The target is the plasmid maintenance system killer protein, toxin HigB-1, from Neisseria zoodegmatis.

Target sequence: MIKSFKHKGLAIFFETGNKAGIQANHAEKLKLQLSALNRATSPRDVNAPGWQLHQLSGNLKDHWSIKVNGNWRITFRFNGNDVEVVDYQDYH

Starting nanobody binder, numbered sequentially along the chain: EVQLVESGGGLVQAGGSLRLFCAASGFTVSKYAMAWLRQAPGKRREWVALITNGGNIYYADSVKDRFTISRDNAKNTVSLQMNSLKPEDTAIYFCARTSLFSPPLWGQGTQVTVSS

Co-folded model of the target and the binder:
């Protein structure tokens, strides 16, 4: 289950469906990706075609990334079966 | 049948305070994300405050540090403490049970009017 967010707008979207804090044209894909993250117990559960799952390096080596659209990505980490510190950023 | 009923609205002078209450029936508020929204005349309904089932709390920037959302599990209620009220806070305030995956449950709303 998702236990925490780093991104306020994504947290509000996940909890309410309100799109004001996200890119509105990402809403349908974010809904699918957040649903998958909320059900996931390991990173392989979010290794869908086109999501480009990969592990981050350096200080974020416990973190993973999946692609939303364009340069936008969701990042997160697992703590056991739970997903934490979910973030949403434009990676130029 | 599930229901939300807001109360505690009224007329208050600018700089004053008001406390809104939301009574839930037919479900347990602590098991859901609960929110306060408001709608001013001629405006779209806007999100104000949120408390998640996990107890995380979020505020809109326009009300941060002035409004406090809280939950009373024994009374099955959610409340909104509104301090330092401004004329811009004049609106109908709604309590909602929210979800990304299903339509929200709304209350009927309570009017808050802030005079200058």
């Amino acid at each position: 289950m998702i236990k925490s967010f780093k991104h306020k707008g994504l947290a509000i979207f996940f909890e309410t469906g309100n799109k004001a804090g996200i890119q509105a044209n990402h809403a349908e894909k974010l809904k699918l990706q957040l649903s998958a993250l909320n059900r996931a117990t390991s990173p392989r559960d979010v290794n869908a075609p086109g999501w480009q799952l990969h592990q981050l390096s350096g200080n974020l080596k416990d973190h993973w990334s999946i692609k939303v659209n364009g340069n936008w990505r969701i990042t997160f980490r697992f703590n056991g079966n739970d997903v934490e510190v979910v973030d949403y950023q434009d990676y130029h | 049948e599930v229901q939300l009923v807001e109360s505690g609205g009224g007329l208050v002078q600018a700089g004053g305070s008001l406390r809104l209450f939301c009574a839930a029936s037919g479900f347990t508020v602590s098991k859901y994300a609960m929110a306060w929204l408001r709608q001013a005349p001629g405006k779209r309904r806007e999100w104000v405050a949120l408390i998640t089932n996990g107890g995380n709390i979020y505020y809109a920037d326009s009300v941060k540090d002035r409004f406090t959302i809280s939950r009373d599990n024994a009374k099955n209620t959610v409340s909104l403490q509104m301090n330092s009220l401004k004329p811009e806070d004049t609106a109908i305030y709604f309590c909602a049970r929210t979800s990304l995956f299903s339509p929200p449950l709304w209350g009927q709303g309570t009017q808050v009017t802030v005079s200058s």

All structures and outcomes here are computed predictions, with nothing measured in a laboratory.

## Design 1

What do p.Thr52Ser, p.Tyr58Thr and p.Tyr59Lys do in the binder's CDR2?

Result: The design ranks far worse than its parent, the starting nanobody. In the parent, Thr52 rests against target Glu15, Tyr58 covers target Ala11 and Ile12, and the Tyr59 backbone hydrogen-bonds to target Lys8. The mutant cannot be placed reliably, so lost nonpolar coverage is only a possible cause.

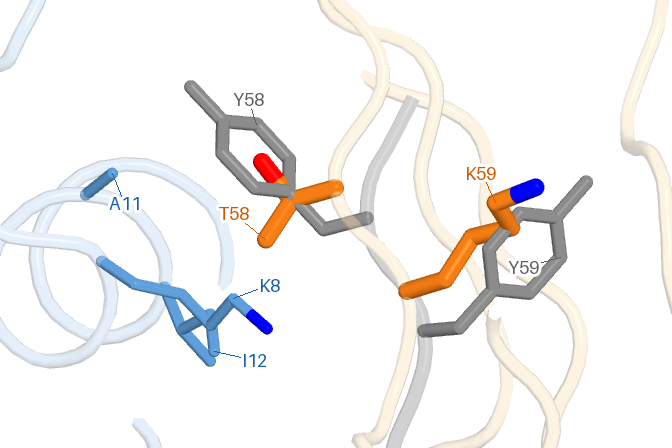
Mutations p.Tyr58Thr and p.Tyr59Lys, with old side chains gray, new ones orange, and target Lys8, Ala11 and Ile12 blue. Here and below, any dashes link polar atoms that lie close in one sampled model; the text follows the consensus of the predictions, so the two can differ.

## Design 2

How does p.Ala33Ser in CDR1 fare with p.Asn53Lys and p.Gly54Phe in CDR2?

Result: Predicted affinity is far higher. Ala33 only grazes target Glu15, whereas Ser33 sits against it and adds a hydrogen bond. Phe54 supplies a ring where glycine makes no steady contact, meeting target Met1 and Lys3, whose long side chains offer nonpolar surface. Lys53 just brushes target Met1. Ser33 and Phe54 are the likelier contributors, though neither is tested alone. All three mutations carry forward in the new parent.

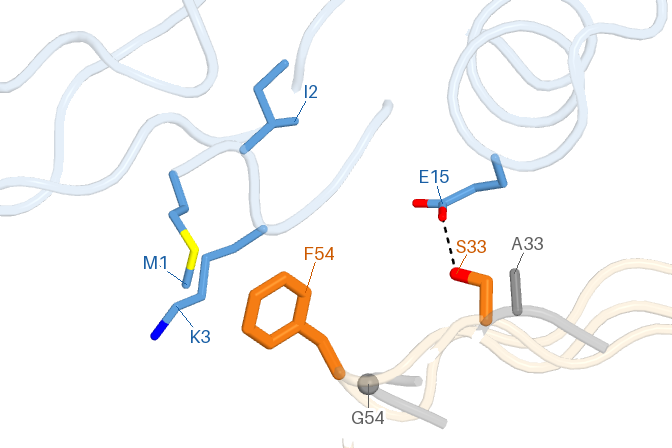
Mutations p.Gly54Phe and p.Ala33Ser with target Met1, Lys3 and Glu15.

## Design 3

What follows from p.Ser33Thr, p.Thr52Tyr, p.Asn56Thr and p.Phe101Trp?

Result: This is a much poorer predicted binder. The parent's Ser33 and Thr52 meet target Glu15, Asn56 hydrogen-bonds to the target's Lys3 backbone, and Phe101 in CDR3 lies against target Phe14, Lys31 and Ser35. Larger side chains at 52 and 101 may crowd these sites, but no dependable pose confirms it.

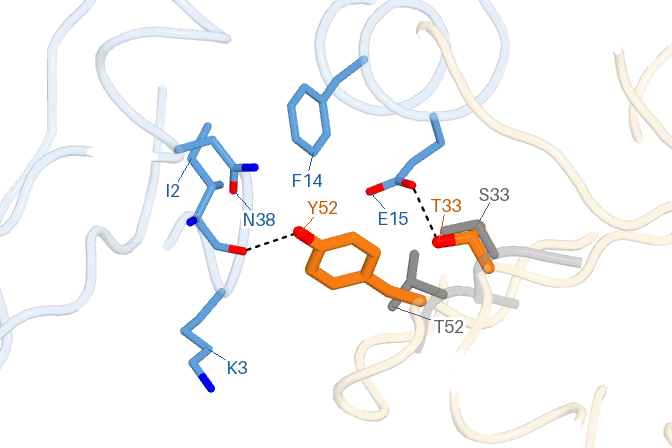
Mutations p.Thr52Tyr and p.Ser33Thr near target Lys3, Phe14 and Glu15.

## Design 4

What happens with the aromatic exchanges p.Phe54Tyr, p.Tyr58Trp and p.Phe101Tyr?

Result: The design ranks far worse. Tyr54 loses target Met1 and Lys3, and Trp58 keeps target Ile12 but not Ala11. Binder Ser33 and Leu50 also lose their close fit against target Glu15. These losses appear to outweigh the gains, which include Tyr101 hydrogen bonds to the target backbone at Lys31 and Ser35.

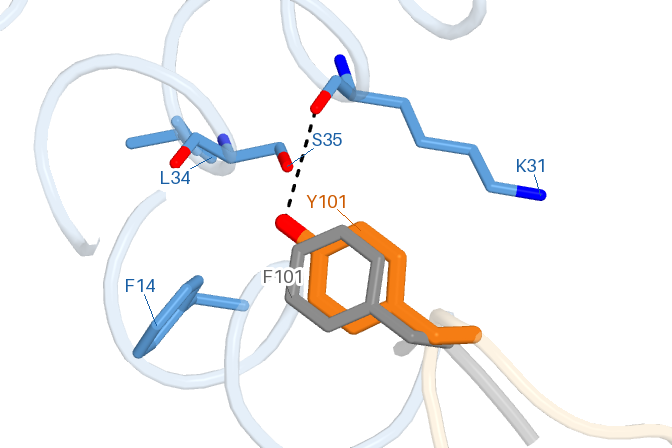
Mutation p.Phe101Tyr beside target Phe14, Lys31 and Ser35.

## Design 5

How do p.Ser33Tyr, p.Leu50Ala, p.Ser99Asp and p.Phe101Ala affect the binder?

Result: Predicted affinity is much lower, and the binding position is uncertain. Alanine removes most of Leu50, which covers target Glu15 and Thr16, and the whole Phe101 ring. Both binder serines hydrogen-bond to target Glu15, Ser99 backbone to backbone, so tyrosine might crowd that glutamate and aspartate repel it.

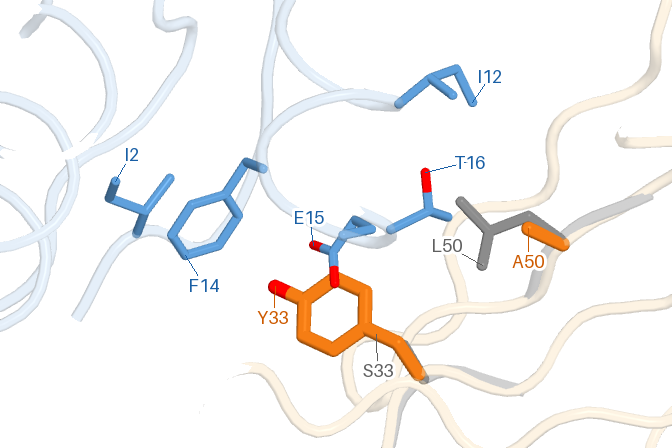
Mutations p.Ser33Tyr and p.Leu50Ala, laid onto the parent's pose near target Glu15 and Thr16.

## Design 6

What comes of p.Lys31Gln in CDR1 with p.Lys53Asn and p.Phe54Tyr?

Result: It ranks far worse than the parent. Binder position 31 has no steady contact either way, Asn53 gives up a faint touch on target Met1, and Tyr54 still meets target Met1 and Lys3. Binder Ser33 fits less closely against target Glu15, but these modest changes hardly explain the drop.

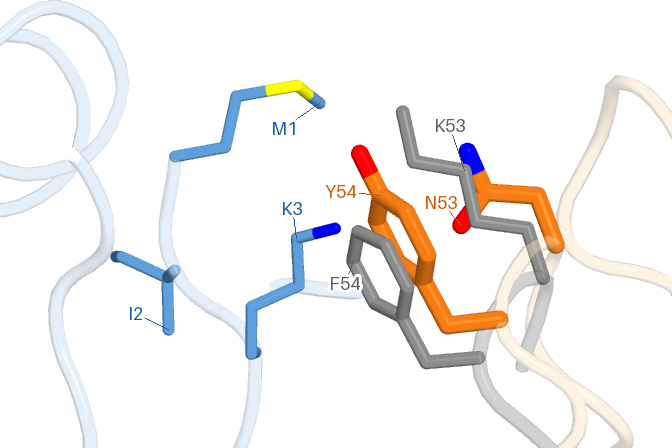
Mutations p.Phe54Tyr and p.Lys53Asn with target Met1, Ile2 and Lys3.

## Design 7

What is the effect of p.Leu50Thr, p.Phe54Met and p.Phe101His?

Result: They give a far poorer predicted binder with no reliable placement. The parent sets Leu50 against target Glu15 and Thr16, Phe54 against target Met1 and Lys3, and Phe101 beside target Phe14. Polar threonine and histidine, with flexible methionine, plausibly cover these surfaces less well.

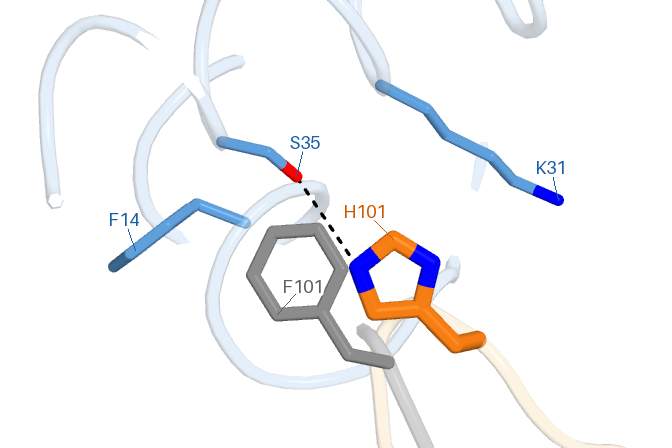
Mutation p.Phe101His near target Phe14, Lys31 and Ser35.

## Design 8

Where do p.Leu50Tyr, p.Tyr59Phe and p.Leu100Ile leave the design?

Result: Its predicted affinity is far lower. Ile100 in CDR3 retains leucine's contacts with target Phe13, Phe14 and Lys31. Tyr50 leaves target Glu15 and hydrogen-bonds to target Asn18, while Phe59 loses the backbone bond to target Lys8. Binder Phe54 and Asn56 also lose contacts at the target's N-terminus, suggesting that CDR2 shifts.

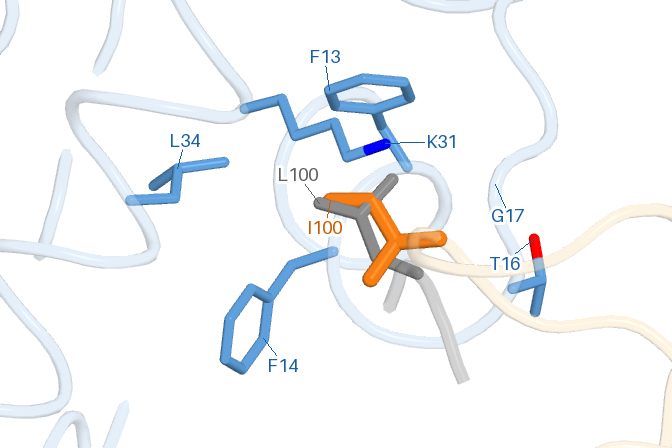
Mutation p.Leu100Ile among target Phe13, Phe14 and Lys31.

## Design 9

How does a design with p.Tyr58Leu, p.Tyr59Glu and p.Phe101Tyr compare?

Result: It ranks worse. Leu58 reaches target Ile12 but no longer Ala11, and Glu59 lacks the backbone bond to target Lys8 despite their opposite charges. Tyr101 again adds hydrogen bonds to the target backbone at Lys31 and Ser35, apparently too little to compensate.

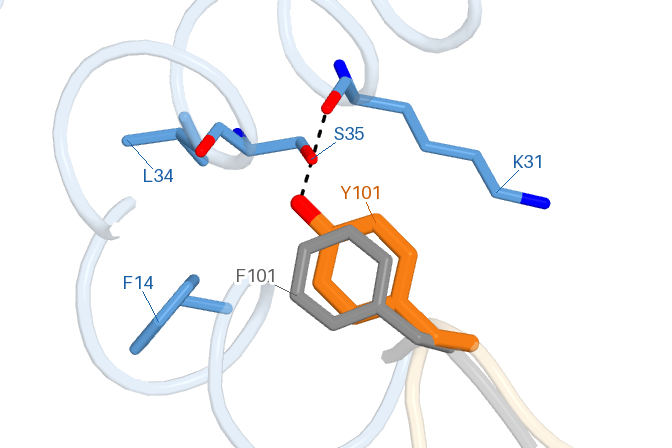
Mutation p.Phe101Tyr with target Phe14, Lys31, Leu34 and Ser35.

## Design 10

What do p.Ser33Arg, p.Phe54Trp, p.Tyr59Ala and p.Ser99Ala do together?

Result: Predicted affinity is much lower, with no trustworthy pose. Arginine could complement target Glu15 but may be too long for serine's place, and tryptophan may fit target Met1 and Lys3 poorly. The parent's Tyr59 and Ser99 bond through their backbones, leaving the alanines' effect unclear.

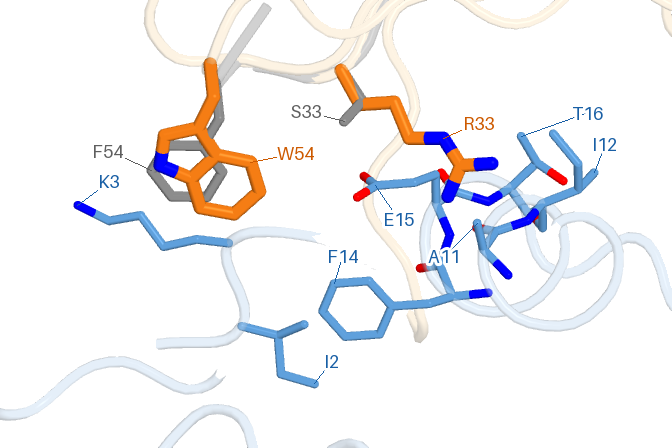
Mutations p.Phe54Trp and p.Ser33Arg, laid onto the parent's pose near target Lys3 and Glu15.

## Design 11

What about p.Phe54Leu and p.Tyr58Leu in CDR2, with p.Ser99Pro and p.Leu100Pro in CDR3?

Result: The mutant is a far poorer predicted binder, and its position is unresolved. Proline restricts the backbone and lacks an amide hydrogen, so it could disturb Ser99's bond to target Glu15 and Leu100's fit against target Phe13 and Phe14. The leucines also remove the rings covering target Met1 and Ala11.

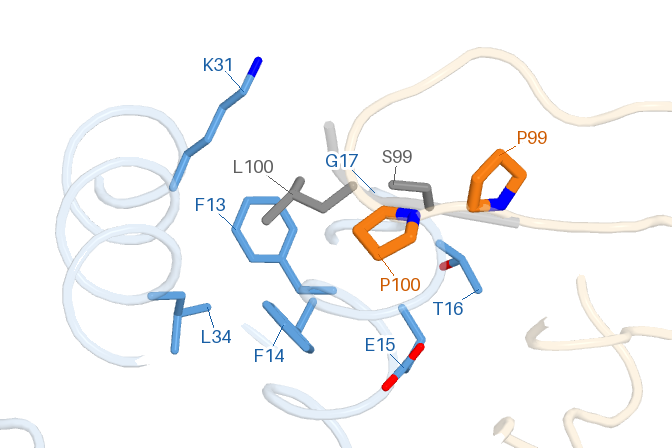
Mutations p.Leu100Pro and p.Ser99Pro beside target Phe13, Phe14 and Glu15.

## Design 12

How does the binder respond to p.Ser33Ala, p.Tyr59Ile and p.Leu100Phe?

Result: It ranks worse. Ala33 touches target Glu15 without serine's hydrogen bond, while Ile59 preserves the backbone bond to target Lys8. Phe100 trades target Phe13 for Ser35, and binder Phe101 loses target Phe14, suggesting that the neighbouring rings compete for room.

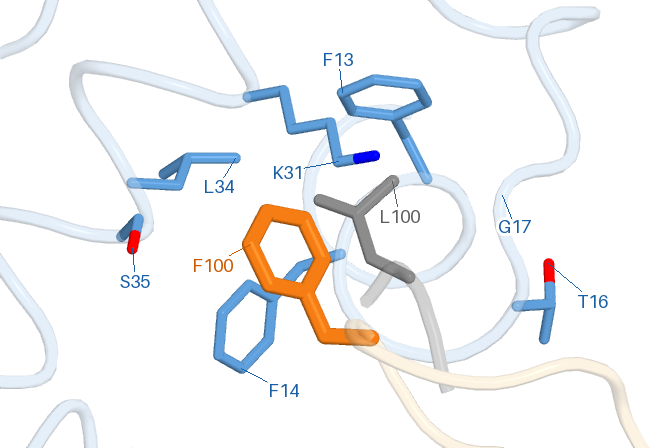
Mutation p.Leu100Phe with target Phe13, Phe14, Lys31 and Ser35.

## Design 13

What follows from p.Ser33Arg, p.Leu50Val, p.Tyr58Ser and p.Leu100Gly?

Result: Predicted affinity is far lower, and no convincing complex forms in the model. Arginine replaces the hydroxyl that suits target Glu15. The other mutations shrink side chains covering target Thr16, Ile12 and Phe14 respectively, probably leaving gaps across the interface.

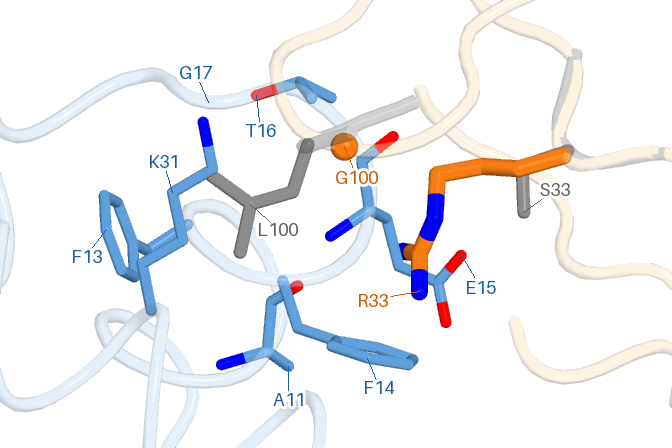
Mutations p.Leu100Gly and p.Ser33Arg, laid onto the parent's pose by target Phe13, Phe14 and Glu15.

## Design 14

What happens when CDR1 takes p.Thr28Pro, p.Ser30Asn, p.Tyr32His and p.Ser33Thr?

Result: This is a better predicted binder. Thr33 keeps the hydrogen bond to target Glu15, though not serine's close packing, and binder Leu50 shifts from target Thr16 to Ile12. Binder positions 28, 30 and 32 have no steady contact before or after. The contacts do not explain the gain, which might reflect loop shape. This design becomes the parent, with all four mutations.

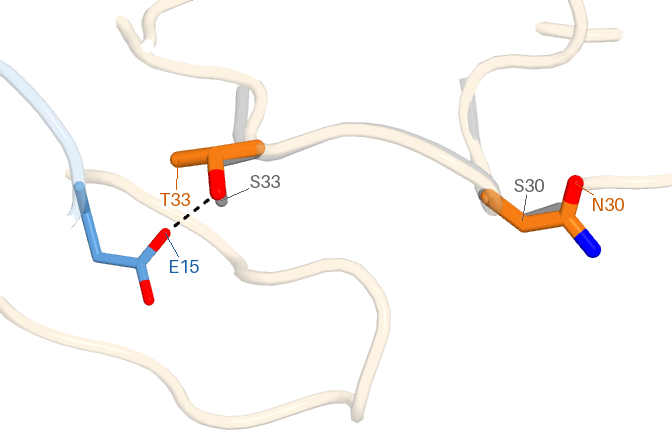
Mutations p.Ser33Thr and p.Ser30Asn with target Glu15.

## Design 15

How do p.Thr33Pro, p.Thr98Ala, p.Leu100Ala and p.Phe101Arg fare?

Result: The design ranks far worse. Pro33 and Ala98 lack threonine's hydroxyl and lose their hydrogen bonds to the side chain and backbone of target Glu15, respectively. Ala100 bonds to that backbone but gives up target Phe13, Phe14 and Lys31, and Arg101 finds no steady partner. Both polar and nonpolar losses probably matter.

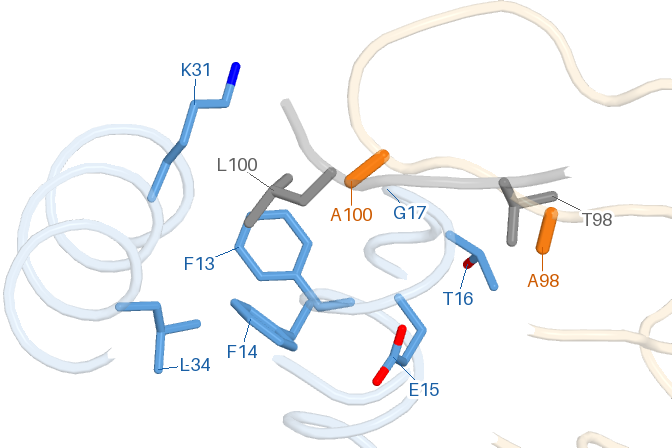
Mutations p.Leu100Ala and p.Thr98Ala near target Phe13, Phe14, Glu15 and Thr16.

## Design 16

What is the effect of p.Phe54Tyr, p.Tyr58His, p.Tyr59Val and p.Leu100Thr?

Result: Predicted affinity is much lower. Tyr54 loses target Met1 and His58 loses target Ala11, while Val59 keeps the backbone bond to target Lys8. Thr100 adds hydrogen bonds to the target backbone at Phe13, Phe14 and Gly17 but lacks leucine's packing against target Phe13. Extra polar bonds seem not to replace nonpolar coverage.

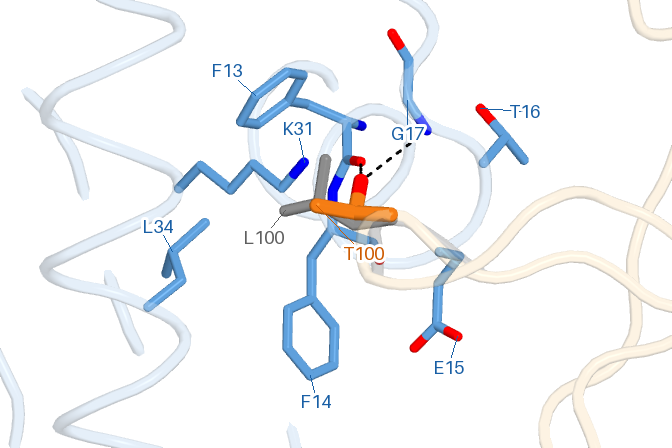
Mutation p.Leu100Thr among target Phe13, Phe14, Gly17 and Lys31.

## Design 17

What comes of p.Thr52Ser, p.Ser99Lys and p.Phe101Ile?

Result: They make a much poorer predicted binder. Ser52 and Lys99 only skim target Glu15, and Ile101 holds none of phenylalanine's contacts. The backbone bonds from binder positions 99 and 100 to target Glu15 and Phe14 disappear, suggesting that CDR3 loosens.

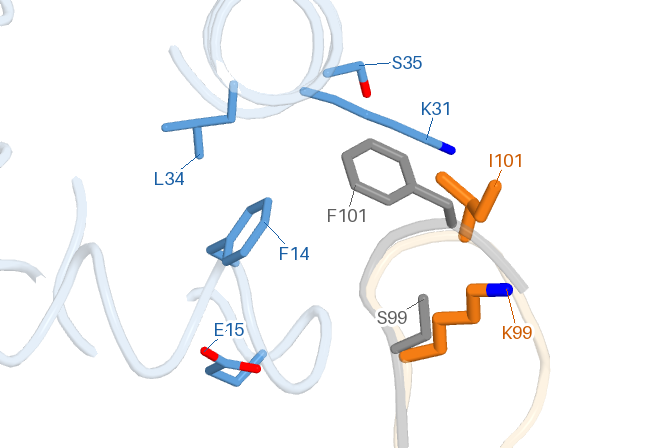
Mutations p.Ser99Lys and p.Phe101Ile beside target Phe14, Glu15, Lys31 and Ser35.

## Design 18

Where do p.Pro28Thr, p.Thr33Ser, p.Lys53Gln and p.Asn56Arg leave the design?

Result: It ranks worse than the parent. Thr28 makes no steady contact, Ser33 keeps the bond to target Glu15, and Gln53 brushes target Met1 as lysine does. Arg56 leans on target Ser4 and loses asparagine's hydrogen bond to the target's Lys3 backbone. That loss may contribute, as may the CDR1 reversions.

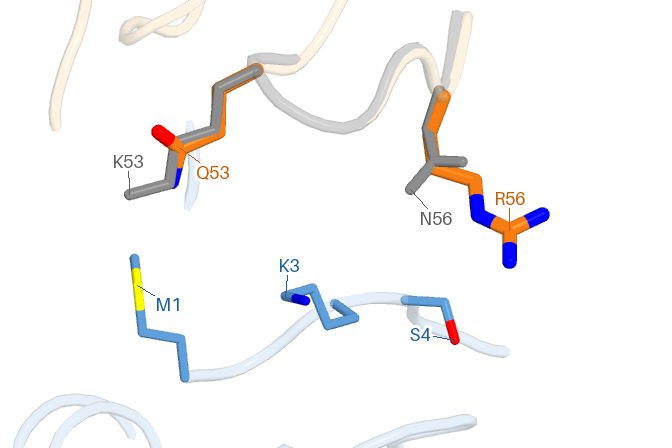
Mutations p.Asn56Arg and p.Lys53Gln with target Met1, Lys3 and Ser4.

## Design 19

What do p.Thr33Val, p.Tyr58Asp, p.Leu100Phe and p.Phe101Val do?

Result: Predicted affinity is far lower, and the pose is too uncertain to interpret. Valine resembles threonine in shape but lacks a hydroxyl for target Glu15. Aspartate would put a charge beside nonpolar target Ala11 and Ile12, and redistributing CDR3's bulk may spoil its fit around target Phe14.

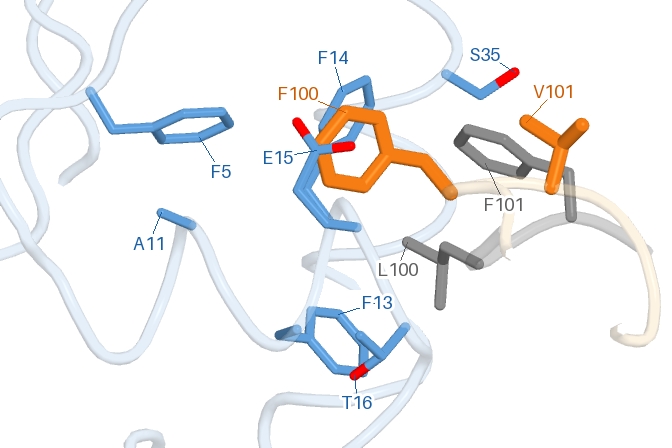
Mutations p.Leu100Phe and p.Phe101Val, laid onto the parent's pose near target Phe13, Phe14 and Ser35.

## The final design

Design 14 is the best overall and ranks far better than the start. It carries p.Thr28Pro, p.Ser30Asn, p.Tyr32His, p.Ala33Thr, p.Asn53Lys and p.Gly54Phe.

Final sequence: EVQLVESGGGLVQAGGSLRLFCAASGFPVNKHTMAWLRQAPGKRREWVALITKFGNIYYADSVKDRFTISRDNAKNTVSLQMNSLKPEDTAIYFCARTSLFSPPLWGQGTQVTVSS

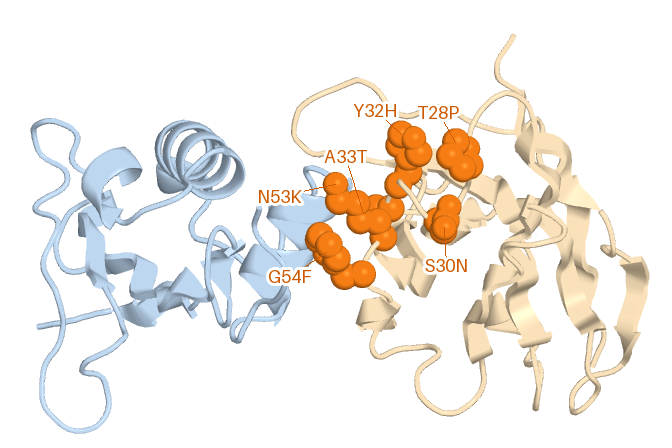
The whole final complex, with the target pale blue, the binder pale orange and side chains that differ from the start as orange spheres.

## What does this target want from a binder?

The predictions favor hydrogen bonds around target Glu15: a small hydroxyl residue, threonine or serine, at binder position 33 for its side chain, and binder Thr98 and Ser99 for its backbone. Binder Leu50 and Thr52 sit alongside.

They also favor well-fitted hydrophobic and aromatic side chains: Phe54 on target Met1 and Lys3, Tyr58 on target Ala11 and Ile12, and Leu100 and Phe101 around target Phe14 and Lys31. Binder Asn56 bonds to the target's Lys3 backbone, while target Lys8 meets the binder's Trp47, its Tyr59 backbone and, through a salt bridge, its Asp61.

The modelled results argue against bulky residues at binder position 33, prolines at 99 and 100, and shrinking, enlarging or adding polarity to the nonpolar contacts, even when new hydrogen bonds appear. Because every design combines mutations, these preferences remain inferences about individual positions.